Engineer: The target is a Fic family protein from Enterobacteriaceae.

Target sequence: LEGKRVREPAKDIQEVRNAIRAYELMPGWHAANISDLLTAHKTLMTGLVDRPGALRGGNVGIYRGTQVIHMAPPAAQVPRLIADLLSWLEHTELHPLIASSVFHYEFEFIHPFADGNGRMGRLWQTLILSPWRQELAWLPVETLI

Starting minibinder: QDSAYESFLRFPNTLNEIFEKILKALEEGDDDELEELIEKMEKKIKRFIKELKDDDDDDDNYFALRAAKSLLEAFELFVEIIKEENQ

Modelled complex:
């Protein structure tokens, strides 16, 4: 609470700078490329988390209030689960509008990072949509912030 | 996650078929068909969201609800964009 006045503006500024930078880099990323996924997390989360750009090494739970609603898959399975999801994305015949929704669901379920999975999910939705309609690449700056 | 993919195949394939018809109606300039299909797709997504909310003590519904809301947002923005383009 006490740090909110000082740290909140600095964190808010850092979050905005990170999102703008990710948006600028997005045209060079391929949605099904694991290296680009890690780079995007690093871009979004630099200065905000301990290990930006790294898949989680530990177990995580996901909560609604105080209730655990999901224990994400074991950390040891995350690299394979993400590789399988990215392979599915690369080969799917679903329209990007629909495929991005399926990807978003599966990505959040796997929960591959220790933090920032919600932000990454929204960024990747935009990345999947952008080859189809570049106008939709404008969606996420407001929703990311 | 074989069973999750099979569950989504029925729903995603249905939405995919409607959306492909929307794109065709848009390309052909059939404005009446376009509006009908847009309403149909929006209603299906909103009904799915309502069904997920009504059954909200299931852990899988939490992520499905978030993904369905994101889909609705993206679809509605697309609709706004094409309405401006068709002016």
């Amino acid at each position: 609470l006490e740090g909110k006045r000082v740290r909140e503006p600095a964190k808010d500024i850092q979050e905005v700078r990170n999102a703008i930078r990710a948006y600028e880099l997005m045209p060079g990323w391929h949605a099904a490329n694991i290296s680009d996924l890690l780079t995007a997390h690093k871009t979004l989360m630099t200065g905000l988390v301990d290990r930006p750009g790294a898949l989680r090494g530990g177990n995580v739970g996901i909560y609604r209030g105080t209730q655990v609603i999901h224990m994400a898959p074991p950390a040891a399975q995350v690299p394979r689960l993400i590789a399988d999801l990215l392979s599915w994305l690369e080969h799917t015949e679903l329209h990007p509008l629909i495929a991005s929704s399926v990807f978003h669901y599966e990505f959040e379920f796997i929960h591959p990072f220790a933090d920032g999975n919600g932000r990454m999910g929204r960024l990747w939705q935009t990345l999947i949509l952008s080859p189809w309609r570049q106008e939709l690449a404008w969606l996420p700056v407001e929703t990311l912030i | 996650q074989d069973s999750a993919y099979e569950s989504f195949l029925r729903f995603p394939n249905t939405l995919n078929e409607i959306f492909e018809k929307i794109l065709k109606a848009l390309e052909e300039g059939d404005d009446d068909e376009l509006e009908e299909l847009i309403e149909k797709m929006e209603k299906k997504i909103k009904r799915f969201i309502k069904e997920l909310k009504d059954d909200d003590d299931d852990d899988d519904n939490y992520f499905a609800l978030r993904a369905a809301k994101s889909l609705l947002e993206a679809f509605e923005l697309f609709v706004e964009i094409i309405k401006e383009e068709n002016q």

Analyst: All the structures and binding outcomes here come from computation, and none has been measured.

Engineer: What does A67T+L77V do? In the binder's third helix, Ala67 lies against the target's Tyr105 and makes a backbone hydrogen bond to Ser101, while Leu77 meets the target's Leu136 and Leu139.

Analyst: Predicted binding is reduced. Thr67 touches both partners without the hydrogen bond, Val77 loses its leucines, and binder Arg66 loses its salt bridge to target Glu108. Threonine may be too bulky, valine too short, or both.

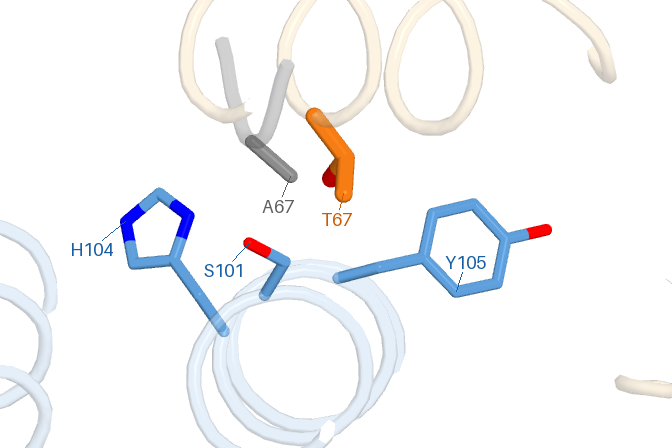
A67T beside target Ser101, His104 and Tyr105, with the old side chain gray, the new one orange and target residues blue. Each close-up shows one of several predicted models, with close polar atoms joined by dashes; the description keeps to bonds found in a majority of the models.

Engineer: And Q1F+F63M+R66H? Binder Gln1 touches target Phe109, Phe63 sits among the target's Ile62, His70, Tyr105, Glu108 and Phe109, and Arg66 pairs with Glu108.

Analyst: It scores far below the incumbent, still the starting design. Phe1 finds no steady partner, Met63 misses Ile62 and Glu108, and His66 only grazes target His104. Losing both an aromatic ring and a salt bridge probably explains much of the drop.

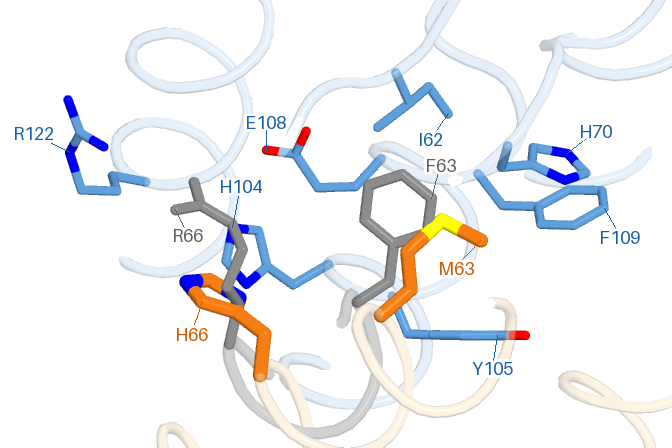
F63M and R66H with target Ile62, His70, His104, Tyr105, Glu108 and Phe109.

Engineer: What about N13F+N16D, in the first helix? Asn13 brushes target Leu94, while Asn16 contacts Leu94 and Ile98 and hydrogen bonds to the target's His95 backbone.

Analyst: The pair lowers predicted binding. Phe13 rests on Leu94, but Asp16 keeps only that leucine, and contacts near the binder's N-terminus disappear. Aspartate lacks the amide's hydrogen bond donor, a likely handicap here.

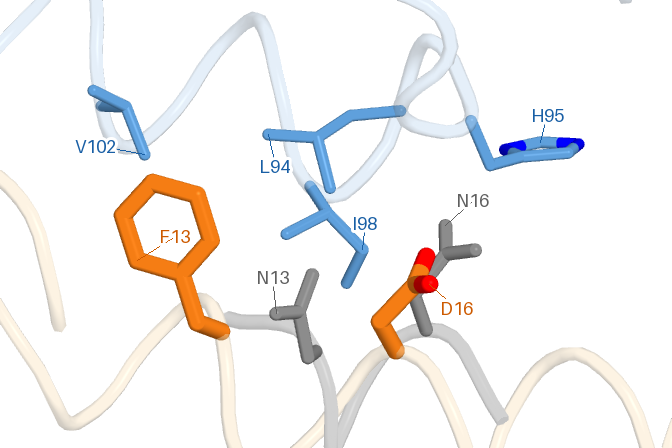
N16D and N13F near target Leu94, His95, Ile98 and Val102.

Engineer: How does D60G+F78Y fare? Asp60 skims the target's Tyr105 and Phe109, and Phe78 lies against its Trp132 and Arg133.

Analyst: Predicted binding is improved, and this becomes the incumbent. Tyr78 keeps the same partners, while Gly60 has no stable contact. Removing a charge beside aromatic rings may help, as may the added hydroxyl, but their effects can't be separated.

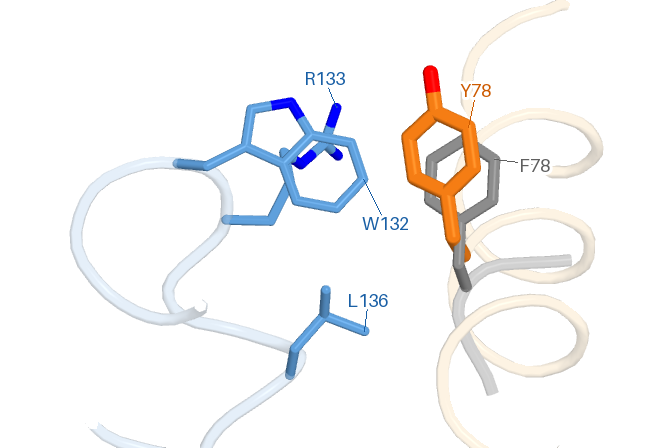
F78Y beside target Trp132, Arg133 and Leu136.

Engineer: Take F8M+F19M. Phe8 covers the target's Ser101, Val102 and Tyr105, and Phe19 its His95, Leu97 and Trp132.

Analyst: Predicted binding is essentially unchanged, so the incumbent stays. Met8 retains just Tyr105, and Met19 retains His95 and Trp132. Flexible hydrophobic chains seem adequate substitutes, even with less contact.

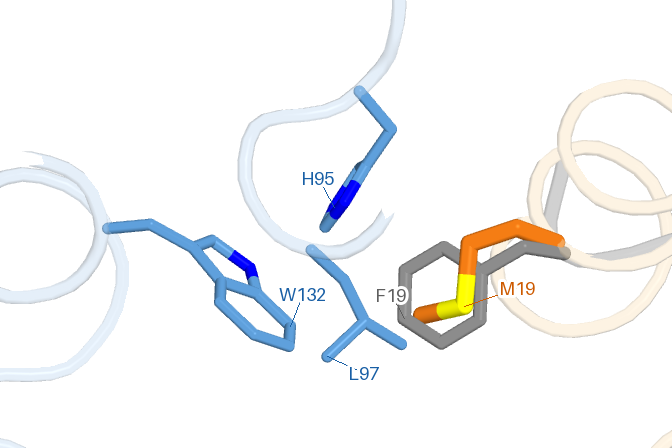
F19M among target His95, Leu97 and Trp132.

Engineer: What happens with Y78L+E85W? Tyr78 rests on target Trp132 and Arg133, and Glu85 forms a salt bridge with that arginine, close to the target's like-charged Glu135.

Analyst: The variant scores far below the incumbent. Its placement on the target is too uncertain to read contacts from. Giving up the ring and the acid together may leave this end poorly anchored.

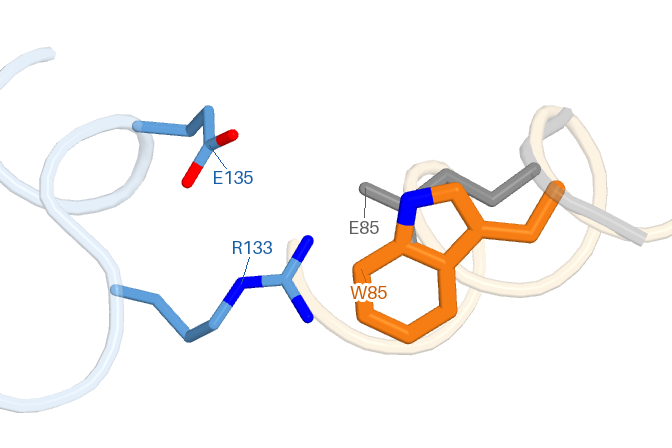
E85W near target Arg133 and Glu135, with the variant laid onto the earlier design's pose.

Engineer: And F63Q+A64V? Phe63 fills the pocket around target Tyr105 and Phe109, and binder Ala64 also touches Tyr105.

Analyst: Here predicted binding falls. Gln63 hydrogen bonds to target His70 and keeps Tyr105, but loses the rest of the pocket, while Val64 stays on Tyr105. A polar bond apparently doesn't replace the ring's broad surface, though valine could share the blame.

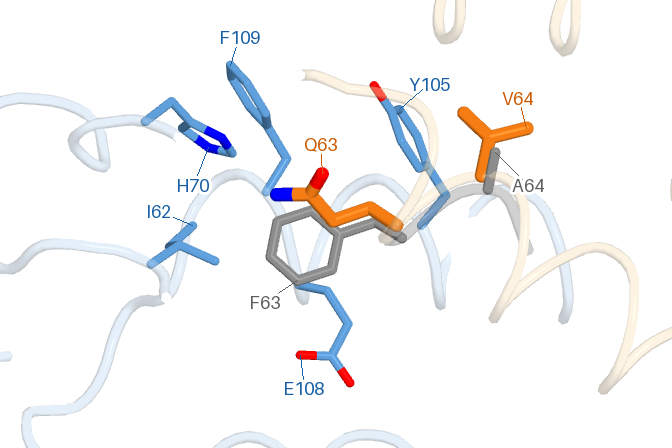
F63Q and A64V with target Ile62, His70, Tyr105, Glu108 and Phe109.

Engineer: What of Y5M+E85K? Tyr5 leans on target Tyr105, and Glu85 pairs with target Arg133.

Analyst: Predicted binding is sharply reduced. Met5 still reaches Tyr105, but Lys85 puts a positive charge next to Arg133. Attraction turning into repulsion is a plausible cause, and losing the tyrosine may add to it.

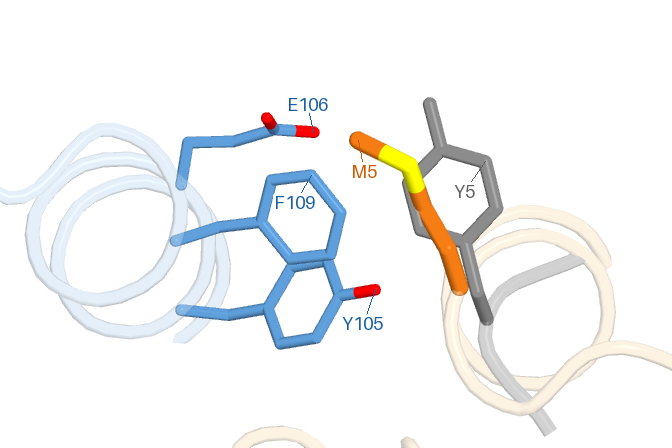
Y5M beside target Tyr105, Glu106 and Phe109.

Engineer: How about E20L+D59M? Glu20 just brushes target His95, while Asp59 touches the target's Ile69 and forms a salt bridge with its Arg64.

Analyst: It scores about level with the incumbent and isn't kept. Leu20 has no lasting contact, and Met59 keeps Ile69 without the salt bridge, which suggests that this charge pair is dispensable.

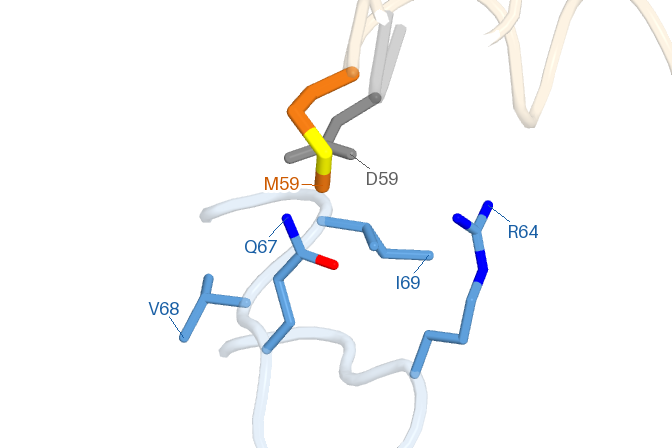
D59M near target Arg64, Gln67, Val68 and Ile69.

Engineer: Now E20L+G60A+S70G. Glu20 grazes target His95, Gly60 has no steady partner, and binder Ser70 hydrogen bonds to target Arg122.

Analyst: This scores above the incumbent and replaces it. Leu20 again makes no stable contact, Ala60 lightly touches target Tyr105, and Gly70 makes a backbone hydrogen bond to target Gln125. Alanine may steady the helix, and glycine may allow a closer fit, but no single change can be credited.

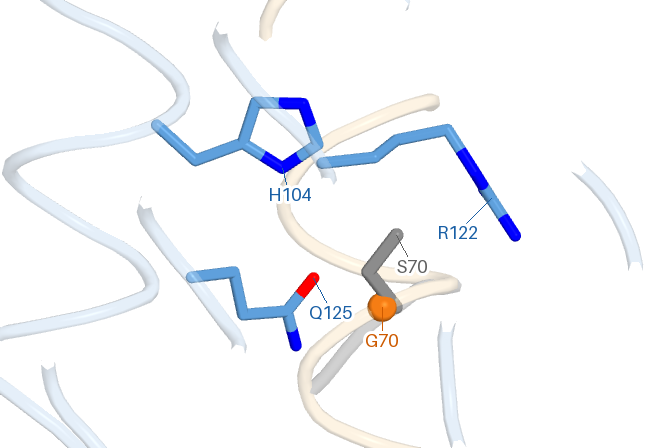
S70G with target His104, Arg122 and Gln125.

Engineer: What does P12M+N16Q do? Pro12 only skims the target's Leu94, Ile98 and Val102. Asn16 touches the first two and bonds to the target's His95 backbone.

Analyst: Predicted binding improves, and both changes carry forward. Met12 settles against Ile98 and Val102, while Gln16 preserves the asparagine's contacts, hydrogen bond included. Methionine probably fills this hydrophobic patch better, and replacing proline may also favor the helix, though glutamine could contribute too.

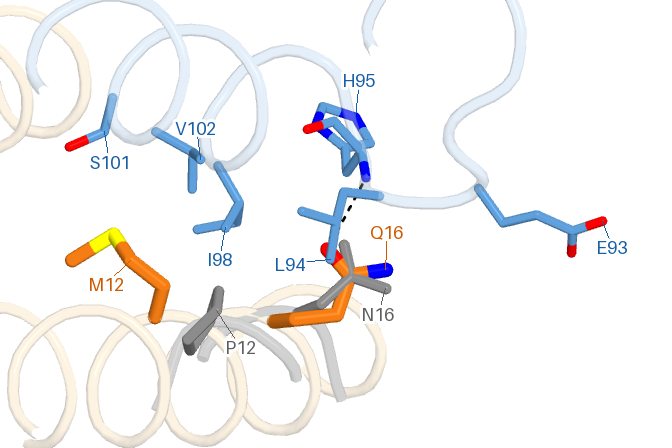
N16Q and P12M near target Leu94, His95, Ile98 and Val102.

Engineer: And Y62F+R66Q+Y78R? Binder Tyr62 lies on the target's Ile62 and Ile69, Arg66 pairs with target Glu108, and Tyr78 meets target Trp132 and Arg133.

Analyst: The result is far below the incumbent in predicted binding. Phe62 keeps both isoleucines, but Gln66 merely brushes target His104, and Arg78 touches Trp132 and Leu136 instead of Arg133. The backbone hydrogen bonds to target Ser101 and Gln125 also go. The lost salt bridge and ring are the likelier causes.

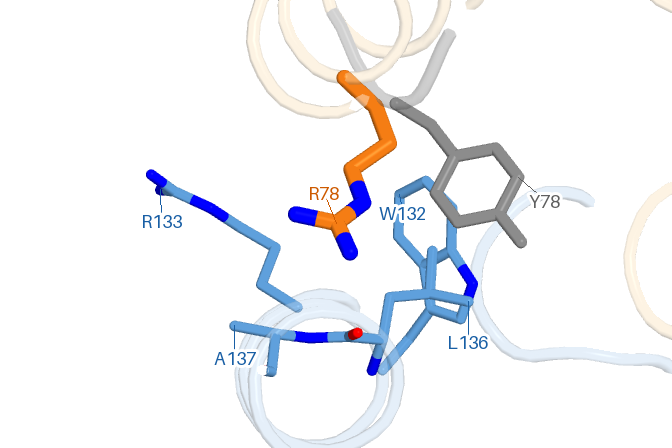
Y78R beside target Trp132, Arg133, Leu136 and Ala137.

Engineer: What about E6R+D59P? Glu6 has no regular contact, and Asp59 meets the target's Arg64 and Ile69.

Analyst: Predicted binding hardly moves, so neither is kept. Arg6 stays clear of the target, Pro59 touches Ile69, and binder Asp56 gains a backbone hydrogen bond to Arg64. Again, position 59 appears not to need its charge.

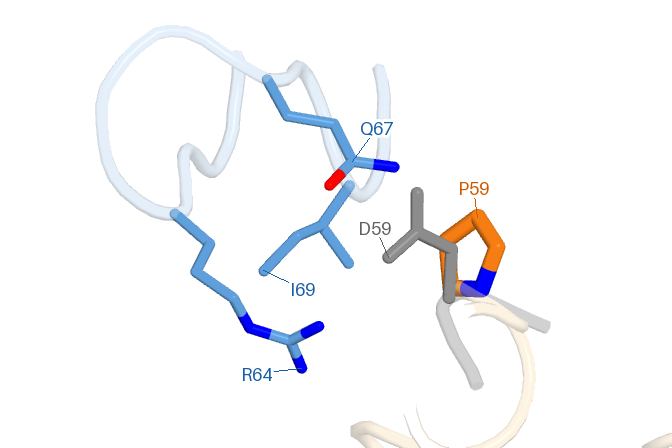
D59P near target Arg64, Gln67 and Ile69.

Engineer: Consider L15V+Q16H+L71W. Leu15 grazes target Ile98, Gln16 holds the target's Leu94, Ile98 and His95 backbone, and Leu71 sits on its Leu97 and Ser101.

Analyst: Predicted binding drops steeply. Val15 still grazes Ile98, and His16 keeps only that residue. Trp71 adds Ile98 and a hydrogen bond to the Leu97 backbone, yet binder Leu9 and Met12 lose target Val102. The large ring may displace the first helix, compounding the lost bond at 16.

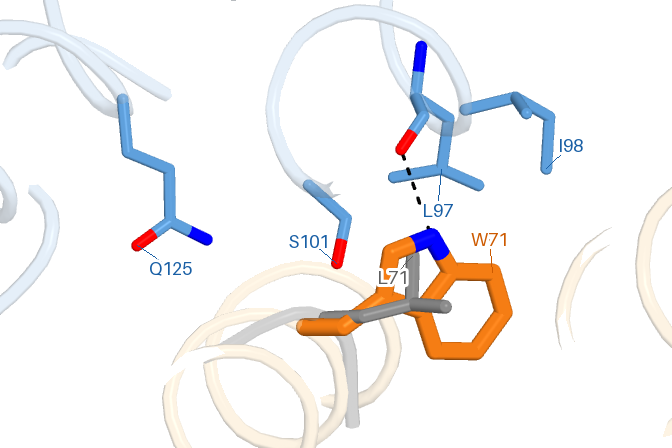
L71W among target Leu97, Ile98, Ser101 and Gln125.

Engineer: How does F19K+I81D+E85D come out? Phe19 contacts the target's His95, Leu97 and Trp132, Ile81 its Glu135 and Leu136, and Glu85 its Arg133.

Analyst: It scores well below the incumbent, a large loss. The binder shifts, Lys19 loses Trp132, neither aspartate holds a contact, and the bonds to target Ser101 and Gln125 vanish. Charges probably suit the hydrophobic sites at 19 and 81 poorly, and Asp85 may be too short to reach Arg133.

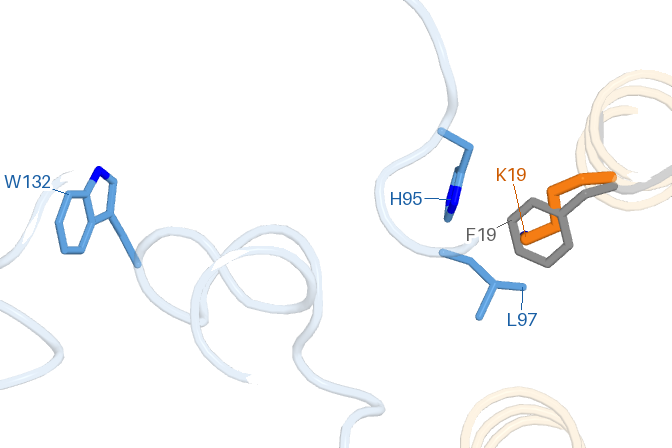
F19K with target His95, Leu97 and Trp132.

Engineer: And Y62E+E85K? Binder Tyr62 covers target Ile62 and Ile69, while Glu85 sits between an attractive Arg133 and a repulsive Glu135 on the target.

Analyst: Predicted binding is reduced. Glu62 keeps Ile69 and pairs with target Arg64, but loses Ile62. Lys85 pairs with Glu135, yet remains near Arg133. The new salt bridges seemingly don't repay the lost ring and the repulsion from arginine.

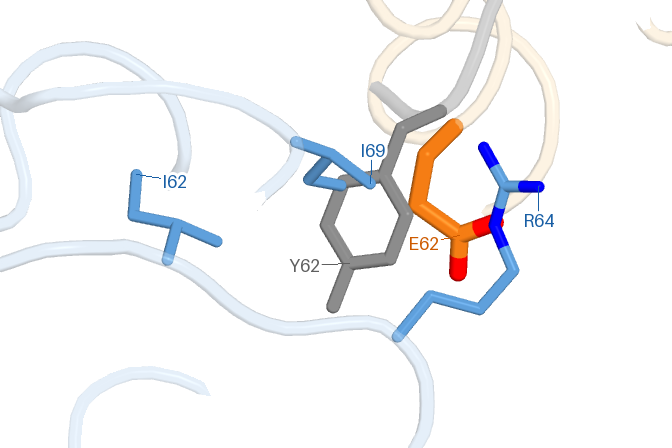
Y62E beside target Ile62, Arg64 and Ile69.

Engineer: What of Q16V+F63I? Gln16 meets target Leu94, Ile98 and the His95 backbone, and Phe63 spans the pocket from target Ile62 to Phe109.

Analyst: This one scores below the incumbent. Val16 retains only Ile98, Ile63 no longer reaches Ile62, and binder Ala67 loses its bond to target Ser101. Hydrophobic character alone seems insufficient, since valine's side chain can't hydrogen bond and isoleucine covers less than the ring.

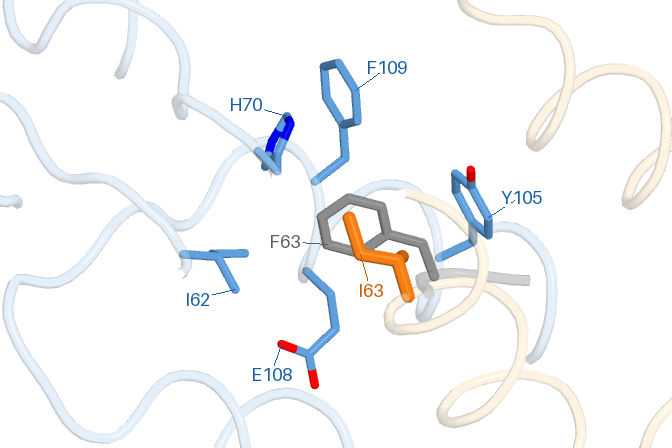
F63I with target Ile62, His70, Tyr105, Glu108 and Phe109.

Engineer: What happens with F8L+F19Y+I82S? Phe8 lies over the target's Ser101, Val102 and Tyr105, Phe19 meets its His95, Leu97 and Trp132, and Ile82 brushes its Arg133.

Analyst: Predicted binding is greatly reduced. Leu8 keeps only Tyr105. Tyr19 adds hydrogen bonds to target His95 and Glu135, and Ser82 adds one to the target's Leu136 backbone. However, the binder shifts, and its first helix loses target Val102 and Glu106. The new bonds may favor a poorer placement overall.

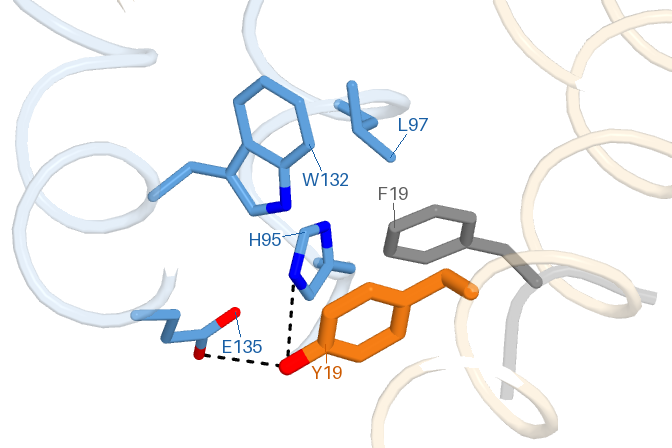
F19Y among target His95, Leu97, Trp132 and Glu135.

Engineer: Which design is best overall?

Analyst: The incumbent carrying P12M+N16Q+E20L+D60A+S70G+F78Y. Its predicted binding is far above the start's, and its interface is modelled with confidence.

Final sequence: QDSAYESFLRFMNTLQEIFLKILKALEEGDDDELEELIEKMEKKIKRFIKELKDDDDDDANYFALRAAKGLLEAFELYVEIIKEENQ

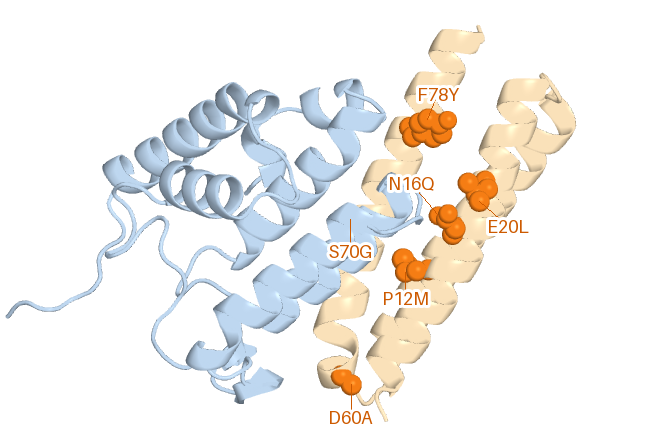
The final complex, with the target pale blue, the binder pale orange and side chains that differ from the start as orange spheres.

Engineer: What does this target want from a binder?

Analyst: Because the changes come in groups, each preference is an inference. Along the binder's first helix, the predictions favor hydrophobic side chains at 8, 12 and 19, covering the target's Tyr105, Val102, Ile98 and Trp132, with methionine tolerated at 8 and 19. Position 16 suits an amide that can bond to the target's His95 backbone.

Along the third helix, they favor aromatic rings at 62, 63 and 78, small residues at 60, 64, 67 and 70, and aliphatic ones at 71, 77 and 81. Arg66 and Glu85 complement the target's Glu108 and Arg133, while 6, 20 and 59 look permissive.

They disfavor replacing Phe63, losing the salt bridge at 66 or 85, putting charges at 19 or 81, and crowding 67 or 71. Extra hydrogen bonds don't appear to help when they come at the cost of hydrophobic packing.